# Fitting an antibody to intracellular sulfur oxidation protein

How can an antibody cover a surface where greasy side chains lie among charges and exposed backbone? Burying hydrocarbon is favorable, but polar groups stripped of water need new partners. This site on intracellular sulfur oxidation protein poses that problem for an antibody Fv. All structures and effects on binding here are a model's judgments, not measurements.

Target: MSTLLLITSAPTSIHAWHALGLAQALKSKNEDFRVFFYQDGVQVANDFQWVPDDQRNLTHEWQKLSIRLPVCVSAALARGITDAENASRHQLSHHNLANNFELVGLGELADAVQSASRLLQF

Starting antibody: VH: QVQLVQSGAEVKKPGASVKVSCKASGYIFKYDAMHWVRQAPGQGLEWMGRISISDGKTKYAPRLQDRVTMTRDTSTSTVYMELSSLRSEDTAVYYCARYDRWDLLGLDVWGQGTTVTVSS VL: DVVMTQSPLSLPVTLGQPASISCKSSQSVLFSNIFTLLNWFQQRPGQSPRRLIYKASNRSSGVPDRFSGSGSGTDFTLKISRVEAEDVGVYYCMQDLLTPFTFGQGTRLEIK

The two are predicted to dock like this:
């Protein structure tokens, strides 16, 4: 049995933090789960997000989980988030994808939805 | 510009196998899959299966899964569909069609079709 | 398997008049409350299918604006606002939410 966490809320939303909390709990119990970042949820993958040193950084919290962090490529590009390959392909001047996040197509989400036992959207 | 060019027509006897090729040009593999759809004479369209170009993983229609095999050769940008244990009802035009998995844009580019005739 | 049911199966239309084709799915084809994964294809005589509409209502590049798709849940419609001679052919709906992908039976459009 597997759980898919579909994260569509921006890092400024409490729902994005609830998704992290659930992922941490699932990992601590060795439960089978996957995550996917789509729509405004892709903003978590922006390496240029500034957070004061005394506050939690959602991007860093996801990175600490040491899990695969797939991000919708078209949603990311539309929001100014890219890796080096896509920056070059689209003639963008910079790349800013945070470490351990991976740009993927929506086909991967479609496959995950079809194979998951349950889907939780945030 | 994406183009899909398929191999030529085939005439086969019942019990034989057929292998149809589909050569792609002008496209980037990372986010796409190749699908196969067939159409018997005077009939509608039937989805046969797909192959993901990046990793070669396949999904087949349950009706055909024991007889169909799809492979790809990334060095020549070519995918193959092989159908074994042919029957007269396998007489059809076989199409390859690209599925854009970047944004889930359906079967957006189709090959010209390959006629396979199975006759005793 | 998701069953796709088209009506009518044969559609004679006077040139310049509107045409409407219905497609019903046996279950919802809504992807994660985000998109409806329903496509429309046109197959002209002797040709490969050509995608007209994707995600229920989006026209493919190069498709005239007289073609429109609508619907949600399980009920979908392809409309042609004014039928032209080049529109002769068979029209198919297809769902791409669940494998196996499934097509409607086809609607043959003819012009008097």
């Amino acid at each position: 049995m597997s759980t898919l966490l579909l994260i569509t809320s921006a890092p400024t939303s409490i729902h994005a933090w609830h998704a992290l909390g659930l992922a941490q709990a699932l990992k601590s119990k060795n439960e089978d789960f996957r995550v996917f970042f789509y729509q405004d949820g892709v903003q978590v993958a922006n390496d240029f997000q500034w957070v004061p040193d005394d506050q939690r950084n959602l991007t860093h919290e996801w990175q600490k989980l040491s899990i695969r962090l797939p991000v919708c490529v078209s949603a990311a590009l539309a929001r100014g988030i890219t890796d080096a390959e896509n920056a070059s392909r689209h003639q963008l001047s910079h790349h800013n994808l945070a470490n351990n996040f991976e740009l993927v197509g929506l086909g991967e989400l479609a496959d995950a939805v079809q194979s998951a036992s349950r889907l939780l959207q945030f | 510009q994406v183009q899909l060019v398929q191999s030529g027509a085939e005439v086969k006897k019942p019990g034989a196998s057929v292998k149809v090729s589909c050569k792609a040009s002008g496209y980037i593999f990372k986010y796409d899959a190749m699908h196969w759809v067939r159409q018997a004479p005077g009939q509608g369209l039937e989805w046969m299966g797909r192959i993901s170009i990046s990793d070669g993983k396949t999904k087949y229609a349950p009706r055909l899964q024991d007889r169909v095999t799809m492979t790809r050769d990334t060095s020549t940008s070519t995918v193959y569909m092989e159908l074994s244990s042919l029957r007269s009802e396998d007489t059809a035009v076989y199409y390859c069609a690209r599925y854009d998995r970047w944004d889930l844009l359906g079967l957006d580019v189709w090959g010209q079709g390959t006629t396979v005739t199975v006759s005793s | 398997d998701v069953v796709m049911t088209q009506s009518p199966l044969s559609l004679p239309v006077t040139l310049g008049q509107p045409a409407s084709i219905s497609c019903k799915s046996s279950q919802s084809v809504l992807f994660s409350n985000i998109f409806t994964l329903l496509n429309w294809f046109q197959q002209r005589p002797g040709q490969s299918p050509r995608r007209l509409i994707y995600k229920a209502s989006n026209r493919s590049s190069g498709v005239p604006d007289r073609f429109s798709g609508s619907g949600s849940g399980t009920d979908f419609t392809l409309k042609i606002s004014r039928v032209e001679a080049e529109d002769v052919g068979v029209y198919y709906c297809m769902q791409d939410l669940l494998t196996p992908f499934t097509f409607g039976q086809g609607t043959r459009l003819e012009i008097k």

Numbering runs sequentially along each chain, without an antibody numbering scheme. Each design is compared with the parent sequence, the best so far.

## 1. Heavy-chain Tyr31→Leu

In CDR-H1, Tyr31 only grazes target Val73, Asn86, Arg89, Leu103 and Gly105. What does leucine do here?

Prediction: Computed binding holds steady, and the parent sequence stays. Leucine brushes target Val73 and Gly105, so one marginal contact probably substitutes for another.

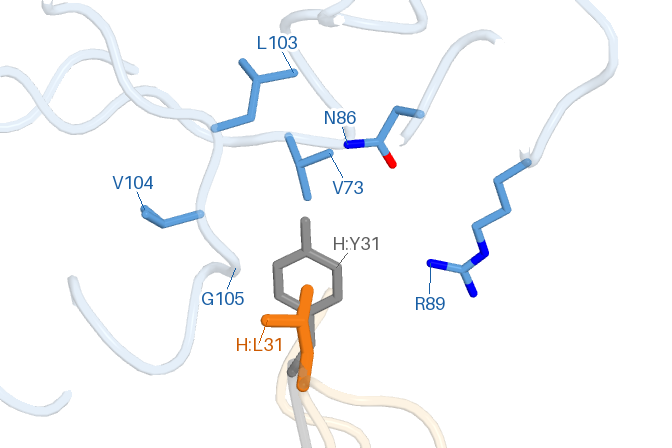
Heavy-chain Tyr31→Leu (old side chain gray, new orange), with target residues including Val73, Asn86 and Arg89 in blue. Only one of the repeated predictions is pictured each time, with dashes for its possible hydrogen bonds; a bond that most other predictions lack is treated as absent in the text.

## 2. Heavy-chain Tyr31→Leu and light-chain Leu98→Thr

Light-chain Leu98, in CDR-L3, rests against target Gln114. What if threonine replaces it while the loosely placed heavy-chain Tyr31 again becomes leucine?

Prediction: The design is about as likely to bind, by the model, and neither replacement is kept. Leu31 skims target Gly105 and Thr98 finds no lasting contact, suggesting that the lost packing contributes little.

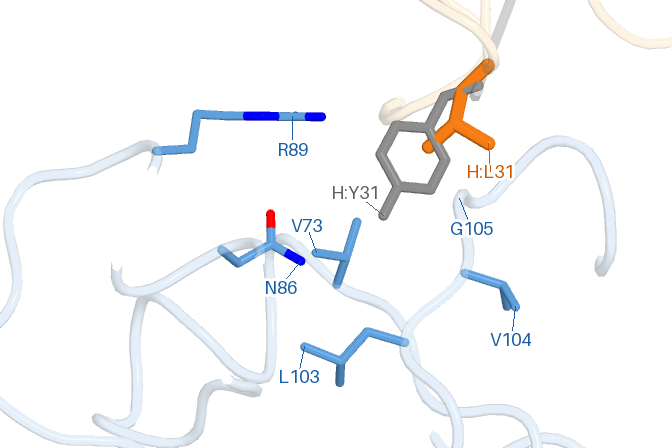
Heavy-chain Tyr31→Leu beside target Val73, Asn86 and Gly105.

## 3. Heavy-chain Phe29→Ser

Phe29, in CDR-H1, has no consistent target contact. What follows from making it small and polar?

Prediction: Computed binding goes up sharply, and this becomes the parent sequence. Serine makes no steady contact either, but heavy-chain Tyr27 now lies against target Arg89 and hydrogen-bonds to it. Removing the bulky ring may let the loop settle differently.

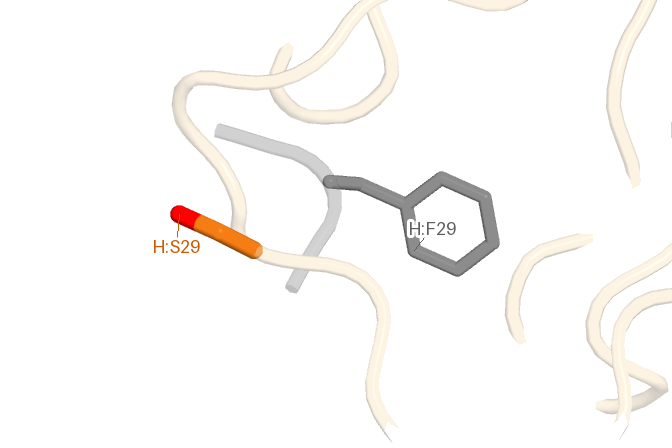
Heavy-chain Phe29→Ser, with no target residue near enough to draw.

## 4. Heavy-chain Arg50→His and Arg101→Leu

Arg50 in CDR-H2 and Arg101 in CDR-H3 both form salt bridges with target Asp111. Arg101 also makes backbone hydrogen bonds with target Leu106 and Gly107, packs against that glycine and gives it a side-chain hydrogen bond. What happens without both arginines?

Prediction: The design is far less likely to bind, by the model, and is dropped. The antibody cannot be placed reliably, so its contacts are unknown. Losing both partners of Asp111 may be responsible, but the replacements cannot be judged separately.

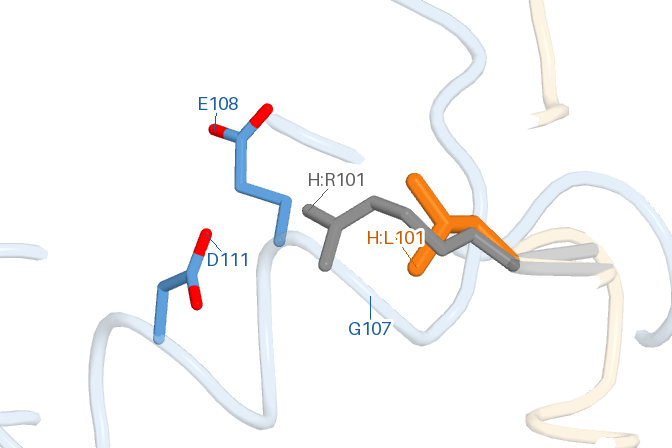
Heavy-chain Arg101→Leu near target Gly107, Glu108 and Asp111.

## 5. Heavy-chain Lys30→Asn

Lys30, in CDR-H1, lies along target Glu85 and forms a salt bridge with it. How does asparagine compare?

Prediction: Computed binding goes down, so lysine stays. Asparagine hardly reaches Glu85, and heavy-chain Tyr27 loses its packing against target Arg89. The position probably needs lysine's length and positive charge.

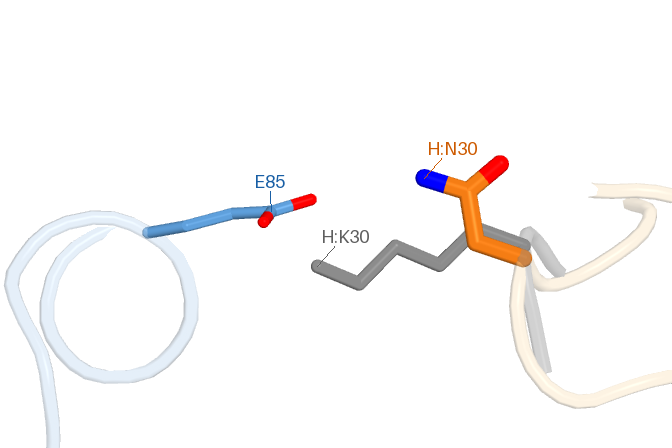
Heavy-chain Lys30→Asn opposite target Glu85.

## 6. Heavy-chain Arg101→Lys

Arg101 engages target Leu106, Gly107 and Asp111. What is the effect of a different positive side chain?

Prediction: Computed binding goes down steeply, and arginine stays. Lysine retains the backbone bonds, packing and salt bridge, losing only the side-chain hydrogen bond to Gly107. The contacts do not explain so large a drop.

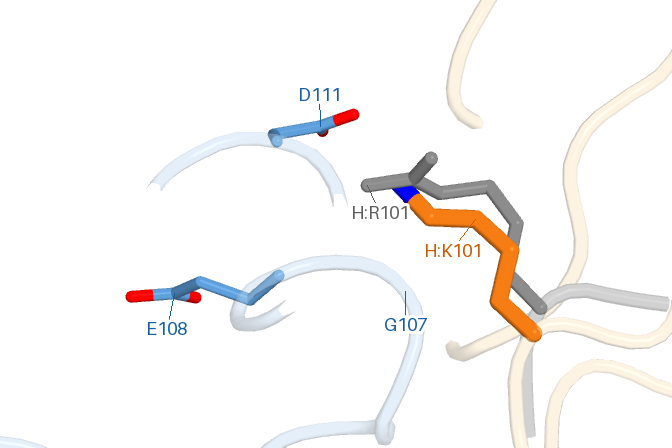
Heavy-chain Arg101→Lys near target Gly107, Glu108 and Asp111.

## 7. Heavy-chain Tyr31→Ile

In the current parent sequence, Tyr31 packs against target Val73 and Val104 and hydrogen-bonds to Asn86. How does isoleucine fare?

Prediction: By the model, this design is less likely to bind, and it is set aside. Isoleucine merely grazes target Gly105. Heavy-chain Lys30 also loses packing with target Glu85, as does heavy-chain Trp102 with target Ser74 and Leu77. A short, branched hydrocarbon apparently cannot supply the ring's reach or its hydroxyl.

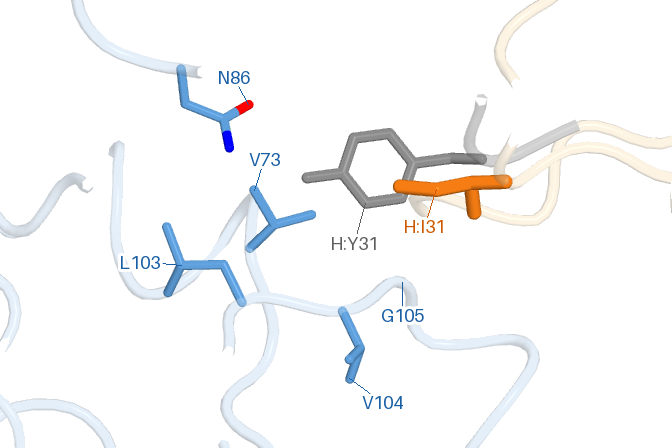
Heavy-chain Tyr31→Ile beside target Val73, Asn86 and Val104.

## 8. Heavy-chain Tyr31→Leu

With Tyr31 now engaging target Val73, Val104 and Asn86, what does leucine do?

Prediction: Computed binding goes down, and tyrosine remains. Leucine only brushes target Val73 and Gly105, and heavy-chain Lys30 loses its packing against target Glu85. The same replacement is neutral in design 1, probably because tyrosine has less to lose before heavy-chain Ser29 is present.

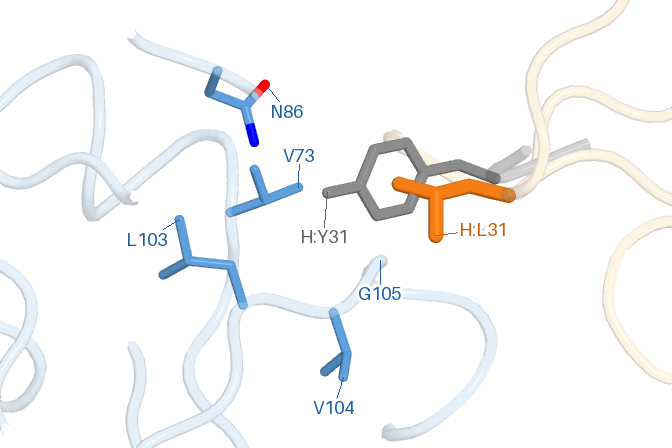
Heavy-chain Tyr31→Leu beside target Val73, Asn86 and Val104.

## 9. Heavy-chain Arg101→Asn

Arg101 pairs with target Asp111 and bonds to the Leu106–Gly107 backbone. What if it becomes short and neutral?

Prediction: Computed binding is essentially unchanged, and the parent sequence stands. Asparagine keeps the backbone-to-backbone bonds and Gly107 packing, without the salt bridge or side-chain hydrogen bond. Both therefore seem dispensable, which leaves the lysine result unexplained.

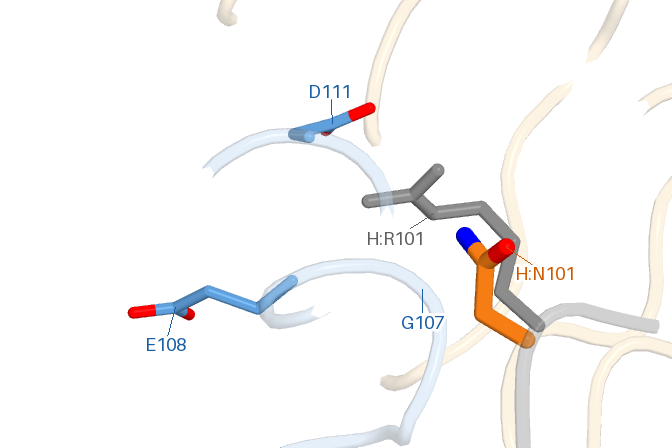
Heavy-chain Arg101→Asn near target Gly107, Glu108 and Asp111.

## 10. Heavy-chain Arg101→Tyr

How does an aromatic ring do where arginine meets target Leu106, Gly107 and Asp111?

Prediction: The model rates this design less likely to bind, so it is not kept. Tyrosine makes the same backbone bonds and packing as asparagine. Its rigid bulk may fit less comfortably, though the contacts show no cause.

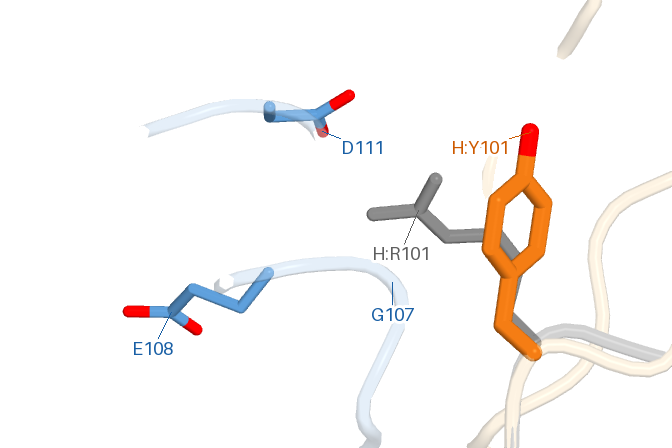
Heavy-chain Arg101→Tyr near target Gly107, Glu108 and Asp111.

## 11. Heavy-chain Arg101→Asp and light-chain Phe31→Leu

Light-chain Phe31, in CDR-L1, covers target Leu109 and Ala110. What if it shrinks while heavy-chain Arg101, a partner of target Asp111, reverses charge?

Prediction: Computed binding stays about level, and neither replacement carries forward. Asp101 loses the salt bridge but preserves the backbone-to-backbone bonds and packing against target Gly107. Light-chain Leu31 meets target Leu109 and Val113, and light-chain Phe35 gains contact with target Tyr38. Backbone pairing may matter more than charge at heavy-chain 101, although the replacements could offset each other.

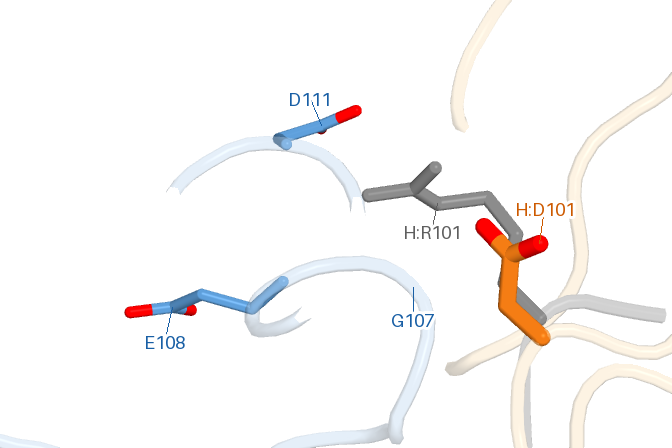
Heavy-chain Arg101→Asp near target Gly107, Glu108 and Asp111.

## 12. Heavy-chain Trp102→Glu

Trp102, in CDR-H3, spreads over target Val73, Ser74 and Leu77, and its backbone hydrogen-bonds to that of Leu106. What does an acidic replacement do?

Prediction: Computed binding goes up, giving a new parent sequence. Glutamate keeps the Val73 contact and backbone bond and adds a salt bridge to target Arg89. Heavy-chain Tyr31 also gains packing against target Gly105. The charge pair plausibly outweighs the lost aromatic surface.

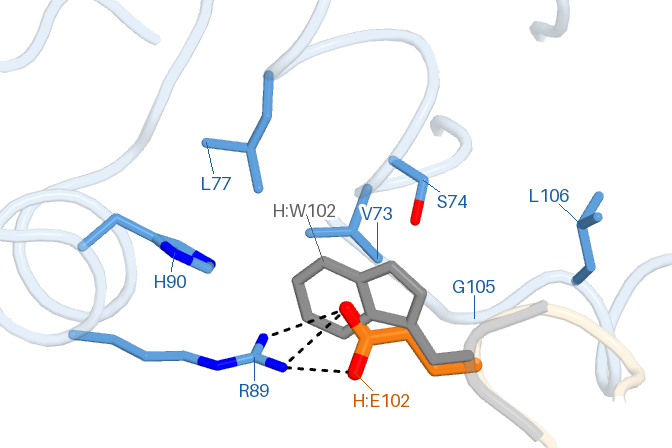
Heavy-chain Trp102→Glu among target Val73, Ser74, Leu77, Arg89 and Leu106.

## 13. Light-chain Ser32→Leu and Phe35→Ala

In CDR-L1, Ser32 lightly touches target Leu6, Val113, Leu119 and Gln121, while Phe35 rests on target Leu106. What comes of moving hydrophobic bulk along the loop?

Prediction: The design is more likely to bind, by the model, and both replacements join the parent sequence. Leu32 nestles against target Leu6, Leu109 and Val113, while Ala35 has no stable contact. Covering this greasy patch probably helps, but neither replacement is tested alone.

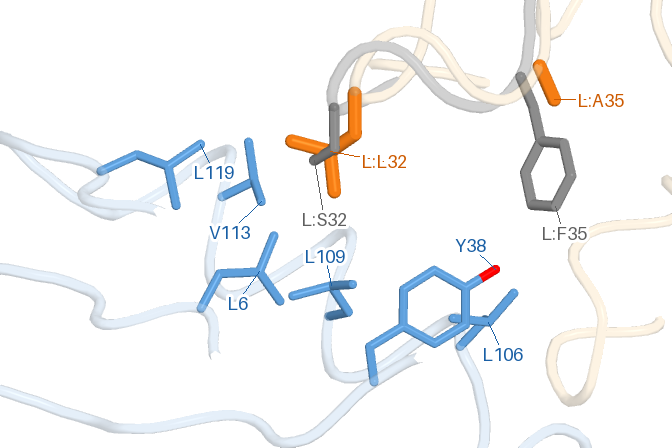
Light-chain Ser32→Leu and Phe35→Ala with target Leu6, Leu106, Leu109 and Val113.

## 14. Heavy-chain Tyr31→Ala and Leu104→Thr

Tyr31 now sits against target Val73, Leu103, Val104 and Gly105 and hydrogen-bonds to Asn86. Heavy-chain Leu104, in CDR-H3, contacts target Leu106 and Ala110. What happens when both get smaller?

Prediction: Computed binding goes down a long way, and the parent sequence is retained. Ala31 only skims target Gly105, and Thr104 has no steady partner. Heavy-chain Tyr27 and Glu102 lose their hydrogen bonds to target Arg89 and Leu106, respectively, and heavy-chain Lys30 loses packing with target Glu85. New contacts, from heavy-chain Leu105 to target Leu106 and light-chain Phe31 to target Val113, do not compensate. Trimming two packed side chains likely loosens both loops, though each one's share is unknown.

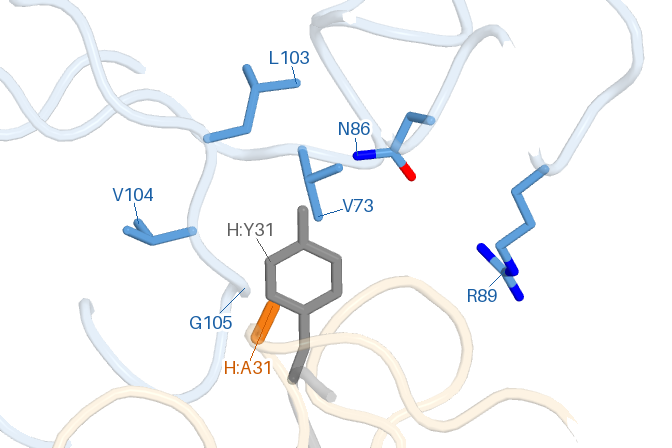
Heavy-chain Tyr31→Ala beside target Val73, Asn86, Leu103, Val104 and Gly105.

## What does this target want from a binder?

The best overall is design 13, combining heavy-chain Phe29→Ser and Trp102→Glu with light-chain Ser32→Leu and Phe35→Ala. Its interface is confidently modelled, and its computed binding is far above that of the start.

Final antibody: VH: QVQLVQSGAEVKKPGASVKVSCKASGYISKYDAMHWVRQAPGQGLEWMGRISISDGKTKYAPRLQDRVTMTRDTSTSTVYMELSSLRSEDTAVYYCARYDREDLLGLDVWGQGTTVTVSS VL: DVVMTQSPLSLPVTLGQPASISCKSSQSVLFLNIATLLNWFQQRPGQSPRRLIYKASNRSSGVPDRFSGSGSGTDFTLKISRVEAEDVGVYYCMQDLLTPFTFGQGTRLEIK

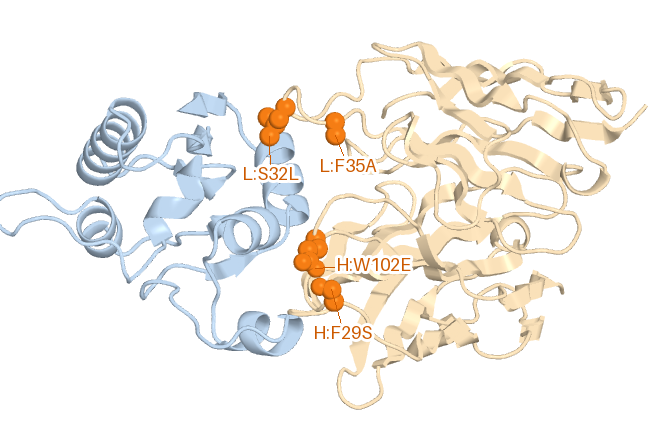
The final complex, with the target pale blue, the antibody pale orange and side chains that differ from the start as orange spheres.

On the heavy chain, the predictions favor complementary charges: Lys30 for target Glu85, Glu102 for target Arg89 and probably Arg50 for target Asp111. They favor a small serine at heavy-chain 29 together with tyrosine at 31, whose ring packs while its hydroxyl can hydrogen-bond. Heavy-chain 101 and 102 pair with the target backbone at Leu106 and Gly107, and arginine or asparagine serves at 101.

Over the target's nonpolar Leu6, Leu106, Leu109, Ala110 and Val113, the predictions favor hydrophobic side chains at light-chain 31 and 32 and heavy-chain 104, though this evidence comes from paired replacements.

The heavy-chain changes they disfavor are asparagine at 30, aliphatic replacements of a well-seated Tyr31, lysine or tyrosine at 101, and the paired losses of Arg50 with Arg101 or Tyr31 with Leu104.